# Side-chain swaps in a minibinder designed against PurS

A threonine sits just where a loop turns into a helix on PurS, a subunit of phosphoribosylformylglycinamidine synthase, here from Cyanobacteriota. With both a methyl group and a hydroxyl, it can accept nonpolar contact and hydrogen bonds alike. A 90-residue minibinder was designed against the surrounding surface. All structures and outcomes below came from computed predictions of the interface, and none from measurement.

Target sequence: MSQKFNSRVYVTLRPSVLDTAGTAVESGLHQLGYQGVENVRIGKYIELSITAANKEEADQQLHAMCDQLLANPVIENYCFELIPVEE

Starting binder: NERLEIVREVSESHYDKLMDALENGASTKEEFDEILLRLYEESAEKFIEKYKERGLYDSLEFIKYSIKFQEALDIINKEYRILVREKLAQ

In silico complex, binder last:
């Protein structure tokens, strides 16, 4: 039997990697008066659905998809949520 | 325009260095990964330096073109990873 899962995938640059967009946004917020803002990071948010035999299999497939395409493991971290879809 | 020119200059330099690494610079996945990380850091630093040197470091345009720069590098880095995978499979 197979099950459908909704997934939310979060991809961000590794903490040590310079984030030029985050730096620019932080600068802009400072100019708008939000001087207490720091460490702005810009990431990617991806929504998808996946069909698998069970949650463990869906988890394994999502890790593979992130490693192969959705993220670049050299410079990015990822995490995701799996939410079963009720029939 | 001068802001867009910087995006192009730095992203093209980044691409050229990665392609050189594919041809001349490495033989293992670990070596290719280390090169990508190093060059990504260098390119990000160069981008910011060029904006500062030319007095283009204002809030709205800096944000706009920093995002365009990251999008360009994401595409280039993805192509590099594909090419590395193909080279290592030979």
């Amino acid at each position: 039997m197979s099950q459908k899962f909704n997934s939310r995938v979060y991809v961000t640059l590794r903490p040590s990697v310079l984030d030029t967009a985050g730096t620019a946004v932080e600068s802009g917020l400072h100019q708008l008066g939000y001087q207490g803002v720091e460490n702005v990071r810009i990431g990617k948010y991806i929504e998808l659905s996946i069909t698998a035999a069970n949650k463990e299999e869906a988890d394994q497939q999502l890790h593979a998809m992130c490693d192969q395409l959705l993220a670049n493991p050299v410079i990015e971290n990822y995490c995701f949520e799996l939410i079963p879809v009720e029939e | 325009n001068e802001r867009l020119e910087i995006v192009r200059e730095v992203s093209e330099s980044h691409y050229d260095k990665l392609m050189d690494a594919l041809e001349n610079g490495a033989s293992t996945k670990e070596e290719f990964d280390e090169i990508l990380l190093r060059l990504y850091e260098e390119s990000a630093e160069k981008f910011i330096e060029k904006y500062k040197e030319r007095g283009l470091y204002d809030s709205l345009e800096f944000i706009k073109y920093s995002i365009k720069f990251q999008e360009a590098l994401d595409i280039i880095n993805k192509e590099y990873r594909i090419l590395v995978r193909e080279k290592l499979a030979q």

The binder's second helix lay across the target's Val17, Leu18, Val74 and Ile75, while its third ran past Ala24 and on to Asn72. Both met the threonine, Thr20. Each trial was compared with the reference, the best design up to that point, which changed only where stated.

## Trial 1: Q70E and R85N

The predicted effect of Q70E with R85N was negative. The variant could not be placed reliably on the target. In the reference, the binder's Gln70 hydrogen-bonded to the target's Asp19 and Thr20 and rested against Ala21, whereas Arg85 only grazed target Gln68. Glutamate loses the amide's donor group and would bring negative charge near Asp19, a plausible cause, though neither swap was tested alone.

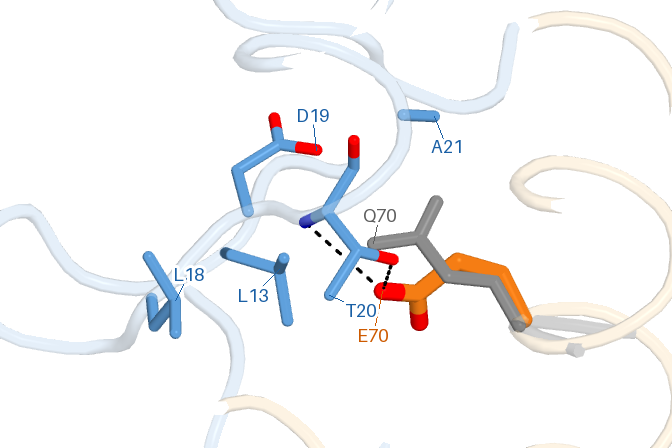
Q70E near target Asp19, Thr20 and Ala21, with the old side chain gray, the new one orange and target residues blue. In every panel, a dashed line is a polar contact in that particular model; the text follows the consensus of the predictions, so the two can differ.

## Trial 2: S59T and Q70N

Combining S59T with Q70N was predicted to be neutral. Thr59, like the serine, only brushed the target's Gln31. The shorter Asn70 kept a hydrogen bond to target Thr20 but no longer reached Asp19 or Ala21. Meanwhile the binder's Lys78 gained a bond to the backbone of target Leu69, perhaps offsetting the loss.

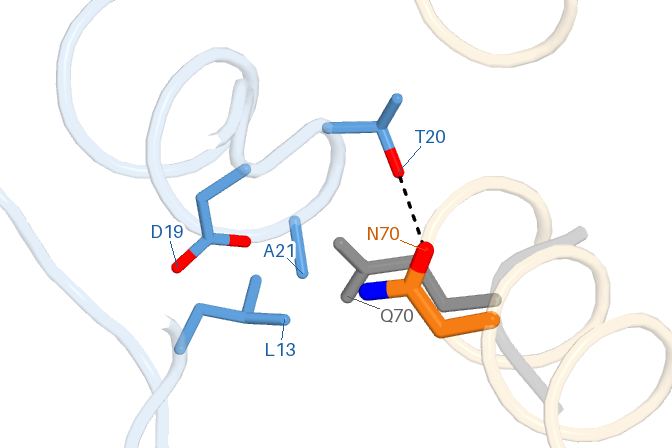
Q70N beside target Asp19, Thr20 and Ala21.

## Trial 3: F47A

F47A had a negative predicted effect. The binder's Phe47, on the second helix, had lain against the target's Thr20, and with alanine there the binding arrangement became uncertain. A lone methyl group probably could not replace the ring's broad nonpolar surface.

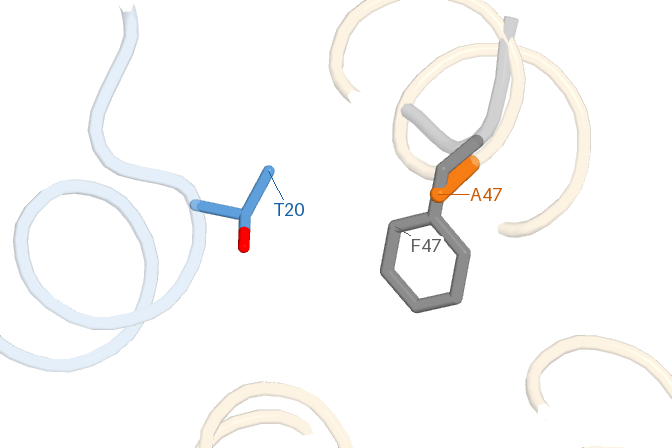
F47A next to target Thr20.

## Trial 4: D33V and L36F

For D33V with L36F, the predicted effect was negative, and no dependable model of the complex emerged. The binder's Asp33 and Leu36 had both touched the target's Val74. Greater hydrophobicity might seem to suit a valine, but the new shapes may have fitted poorly. Either swap could have been responsible.

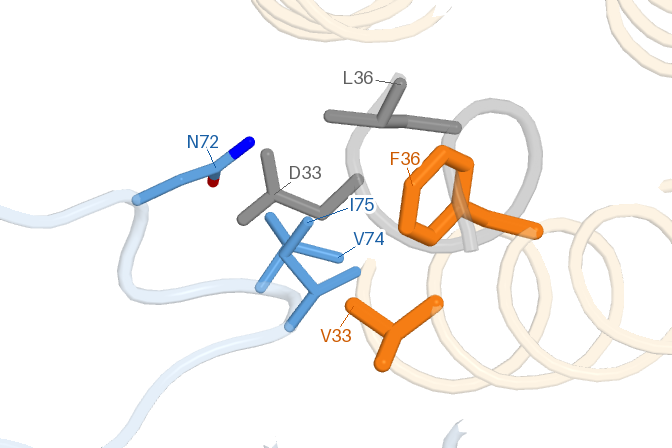
L36F and D33V by target Asn72, Val74 and Ile75.

## Trial 5: N77D

N77D had a positive predicted effect and entered the reference. Both asparagine and aspartate at this third-helix position made only glancing contact with the target's Asn72 and Ile75. The swap added negative charge with little change of shape, but the contacts did not explain the gain.

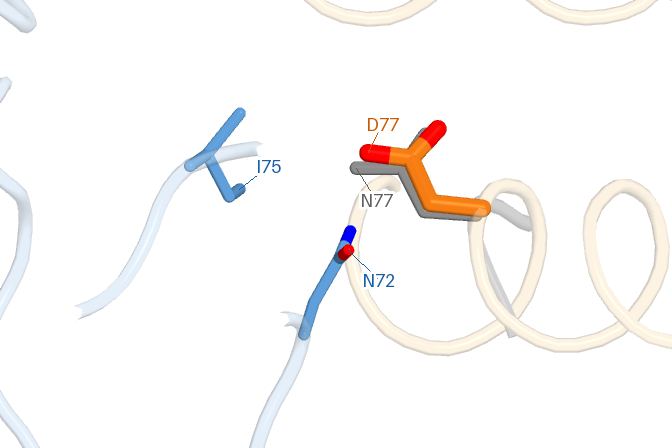
N77D near target Asn72 and Ile75.

## Trial 6: D33V and F69N

Pairing D33V with F69N gave a strongly negative prediction, with the binder's position left unresolved. Its Asp33 had met the target's Val74, and its Phe69 had flanked Thr20. A small polar amide would cover the threonine less well than a ring, although the accompanying valine prevented assigning the loss to position 69.

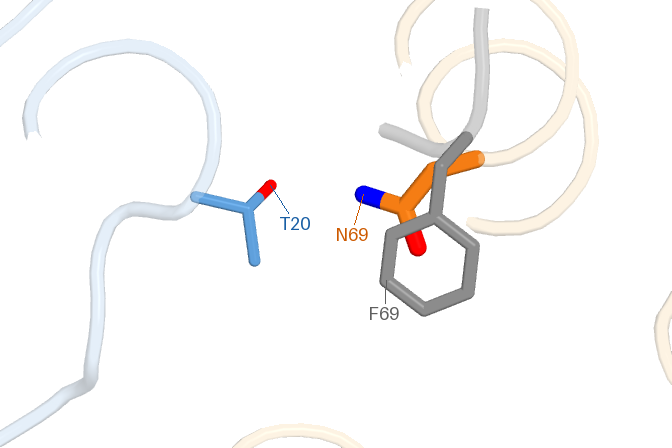
F69N beside target Thr20, with the variant laid onto the earlier design's pose.

## Trial 7: L36H and A44I

The predicted effect of L36H with A44I was strongly negative. The binder's Leu36 had contacted target Val74 and its Ala44 target Leu18, but the variant yielded no trustworthy placement. Histidine may have been too polar for the first spot, or isoleucine too bulky for the second.

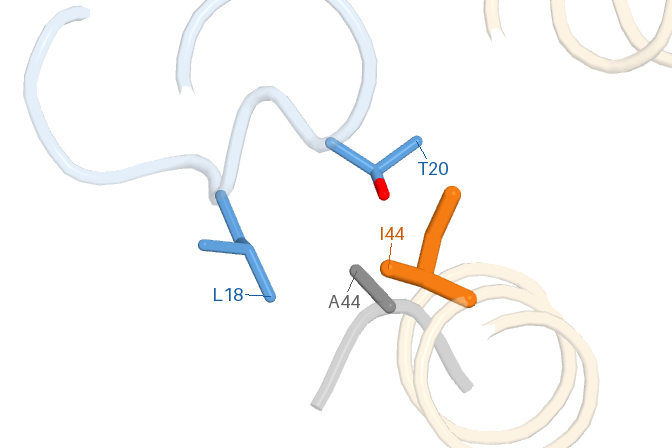
A44I near target Leu18 and Thr20.

## Trial 8: R81N

R81N left the prediction essentially unchanged. The binder's long Arg81 had reached the backbone of target Asp67 and leaned on Asn72; asparagine hydrogen-bonded directly to Asn72 instead. Elsewhere, the binder's Gln70 lost its bond to Thr20. These exchanges apparently balanced out.

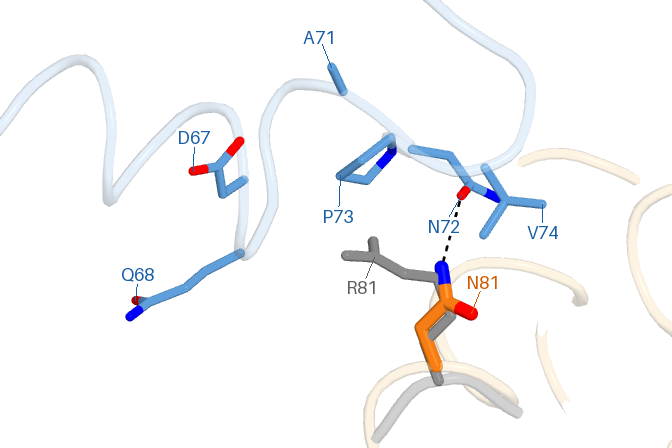
R81N among target Asp67, Ala71 and Asn72.

## Trial 9: E79K and R81N

With E79K and R81N together, the predicted effect was positive, and both were carried forward. The binder's Asn81 again bonded to target Asn72, while position 79 made no consistent target contact as glutamate or lysine. Since R81N alone had been neutral, the charge reversal seemed to help, at least in this pairing. It may have acted through longer-range electrostatics or within the binder.

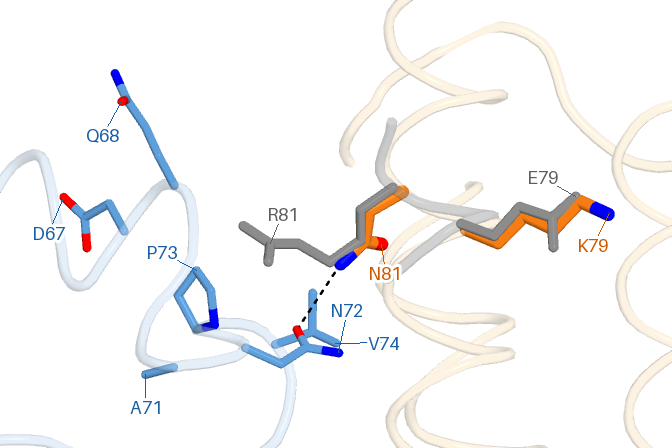
R81N and E79K, shown with target Asp67, Asn72 and their neighbors.

## Trial 10: F47V and F62E

A large negative effect was predicted for F47V with F62E, and the complex could not be modelled with confidence. The binder's Phe47 had covered target Thr20, and its Phe62 had lain along Ala24 and Ser27. Shrinking one ring and replacing the other with a charge probably left this helix poorly covered, though their separate costs were unknown.

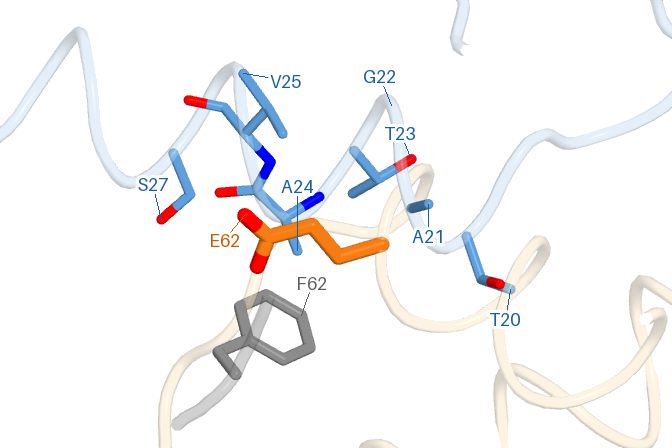
F62E along target Ala24 and Ser27, with the variant superimposed on the earlier design's pose.

## Trial 11: Y57E

The predicted effect of Y57E was negligible. This residue lay in a binder loop and only skimmed the target's Gln31, before and after. Its peripheral location probably explained why an acid could stand in for an aromatic ring.

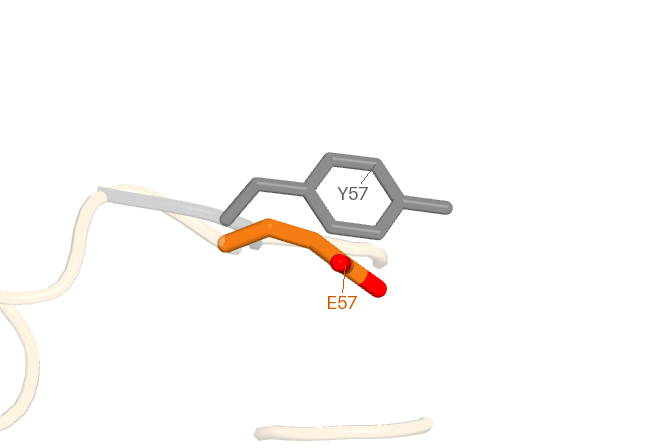
Y57E, with no target residue close enough to be drawn.

## Trial 12: L36V

L36V was negative in its predicted effect. The binder's Val36 still touched target Val74, but valine is shorter than leucine and less favorable in a helix. Together with the earlier paired swaps to phenylalanine and histidine, this suggested that leucine's particular shape mattered beyond simple hydrophobicity.

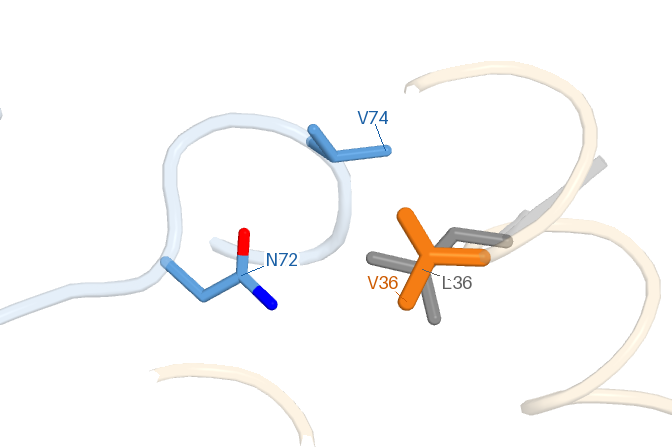
L36V opposite target Asn72 and Val74.

## Trial 13: E41N

E41N produced a large positive predicted effect and joined the reference. The binder's Glu41 had hydrogen-bonded to the backbone of target Val17 and Leu18 and rested on Val17; Asn41 bonded to the backbone of Ser16 and Leu18. An amide can donate as well as accept hydrogen bonds, which may suit an exposed loop backbone better than a carboxylate.

The binder's Ser66 also gained a backbone hydrogen bond to target Thr20. The improvement came even though binder Tyr40 lost contact with target Leu13, and binder Asp74 its salt bridge to target Lys44.

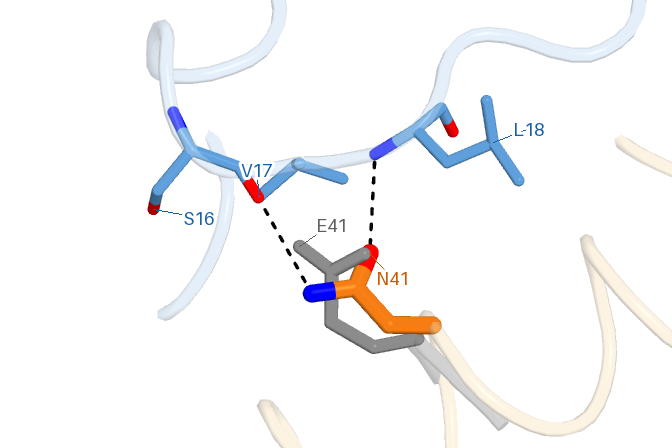
E41N against target Ser16, Val17 and Leu18.

## Trial 14: N81I

Swapping in N81I made little predicted difference. Isoleucine gave up the hydrogen bond to the target's Asn72 and settled against Pro73 and Val74, while the binder's Asp77 picked up a bond to Asn72. This loop apparently accepted either polar or nonpolar partnering from position 81.

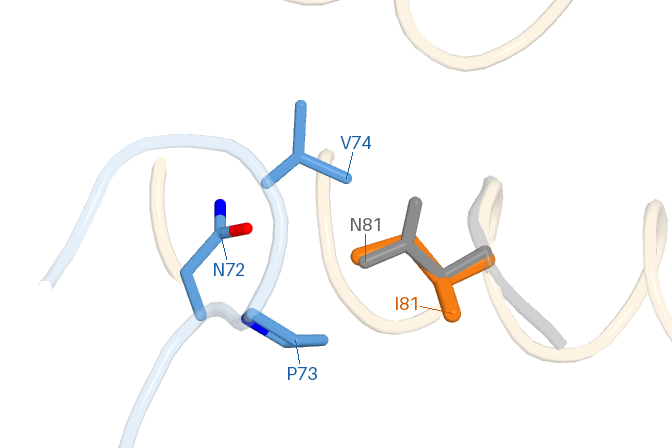
N81I by target Asn72, Pro73 and Val74.

## Trial 15: Q70H

For Q70H, the predicted effect was strongly negative. The binder's glutamine had bonded to target Asp19 and Thr20 and touched Ala21; histidine merely grazed Leu13 and Glu76. Binder Ser66 gained contact with Ala21 but lost its backbone bond to Thr20. The rigid ring probably could not present its polar atoms where an amide could.

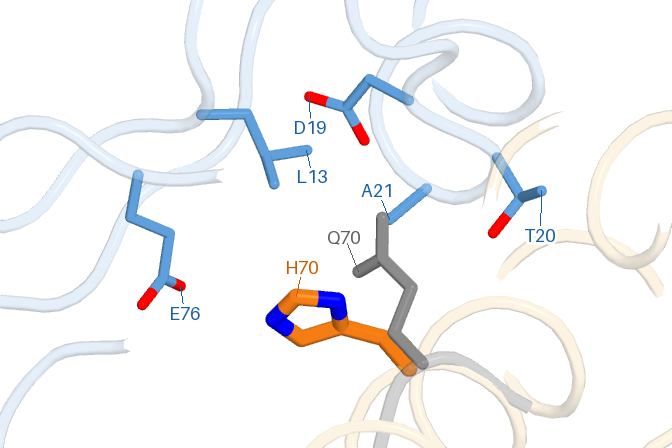
Q70H amid target Leu13, Asp19, Thr20, Ala21 and Glu76.

## Trial 16: K78Y

K78Y carried a large negative predicted effect. The binder's Lys78 had bonded to the backbone of target Leu69 and lain against Asn72, despite the like charge of target Lys44 nearby. Tyrosine only rested on Leu69, and a new contact between binder Ser66 and target Ala21 did not compensate. Lysine's flexible reach to the backbone seemed worth more than relief from repulsion.

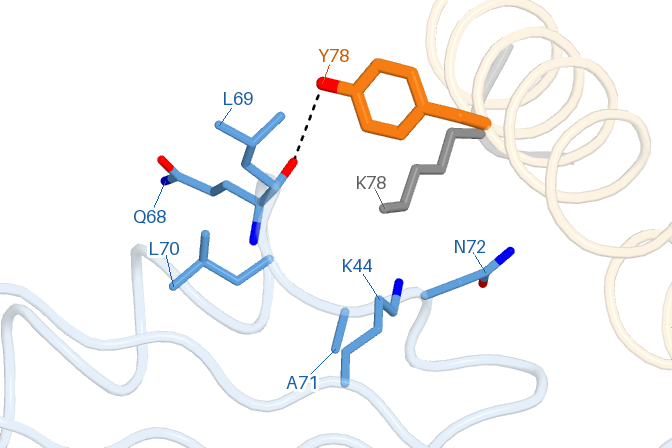
K78Y near target Lys44, Leu69 and Asn72.

## Trial 17: N81D

The prediction for N81D was negative. The hydrogen bond to target Asn72 disappeared and Asp81 found no lasting partner, although binder Ser66 again touched target Ala21. Arginine, asparagine and isoleucine had each engaged this region, so the cost may have come from an acid that made no replacement contact.

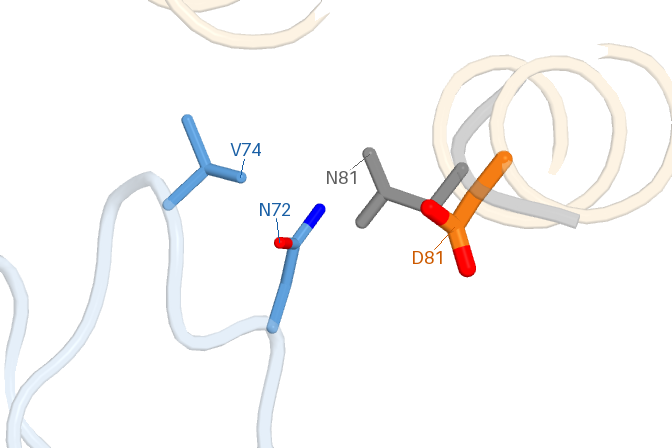
N81D near target Asn72 and Val74.

## Trial 18: E45K and F62Y

Together, E45K and F62Y had a neutral predicted effect. The binder's Lys45 touched target Leu18 more lightly than the glutamate had, while Tyr62 preserved the ring's contacts with Ala24 and Ser27. Binder Asp74 regained its salt bridge to target Lys44, without any net benefit.

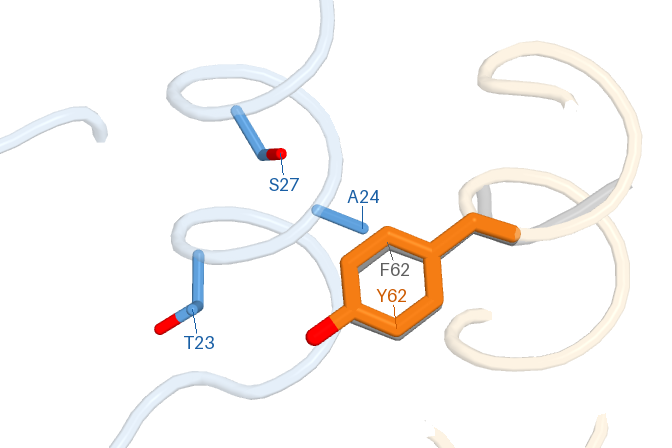
F62Y alongside target Thr23, Ala24 and Ser27.

## The final design

The best design was the reference established in trial 13, carrying E41N, N77D, E79K and N81 in place of the original arginine. Its interface was modelled with confidence, and its predicted binding was far better than that of the start.

Final binder: NERLEIVREVSESHYDKLMDALENGASTKEEFDEILLRLYNESAEKFIEKYKERGLYDSLEFIKYSIKFQEALDIIDKKYNILVREKLAQ

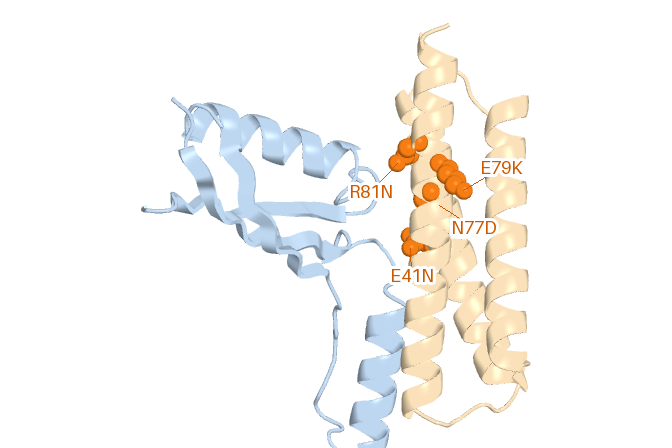
The whole final complex, with the target pale blue, the binder pale orange and side chains that differ from the start as orange spheres.

## What the predictions favor

The predictions favored a binder that surrounded the target's Thr20 with both nonpolar surface and hydrogen bonds. Phe47 and Gln70 had the clearest support, with Ile48, Ser66 and Phe69 completing the modelled enclosure. Nearby, the preference was for a short amide at binder position 41 to meet the Ser16–Leu18 backbone. Paired swaps hinted at keeping position 44 small and positions 62 and 69 aromatic.

On the other side of the site, the models favored binder Leu36 against target Val74 and Lys78 reaching the Leu69 backbone. Asp77 and Lys79, the latter alongside Asn81, also helped for reasons the contacts left unexplained. Position 81 accepted arginine, asparagine or isoleucine.

The changes to avoid, by these predictions, were shortening the binder's side chain at 36 or 47, putting histidine at 70 or tyrosine at 78, and placing an acid at 81 or, less certainly, at 62 or 70.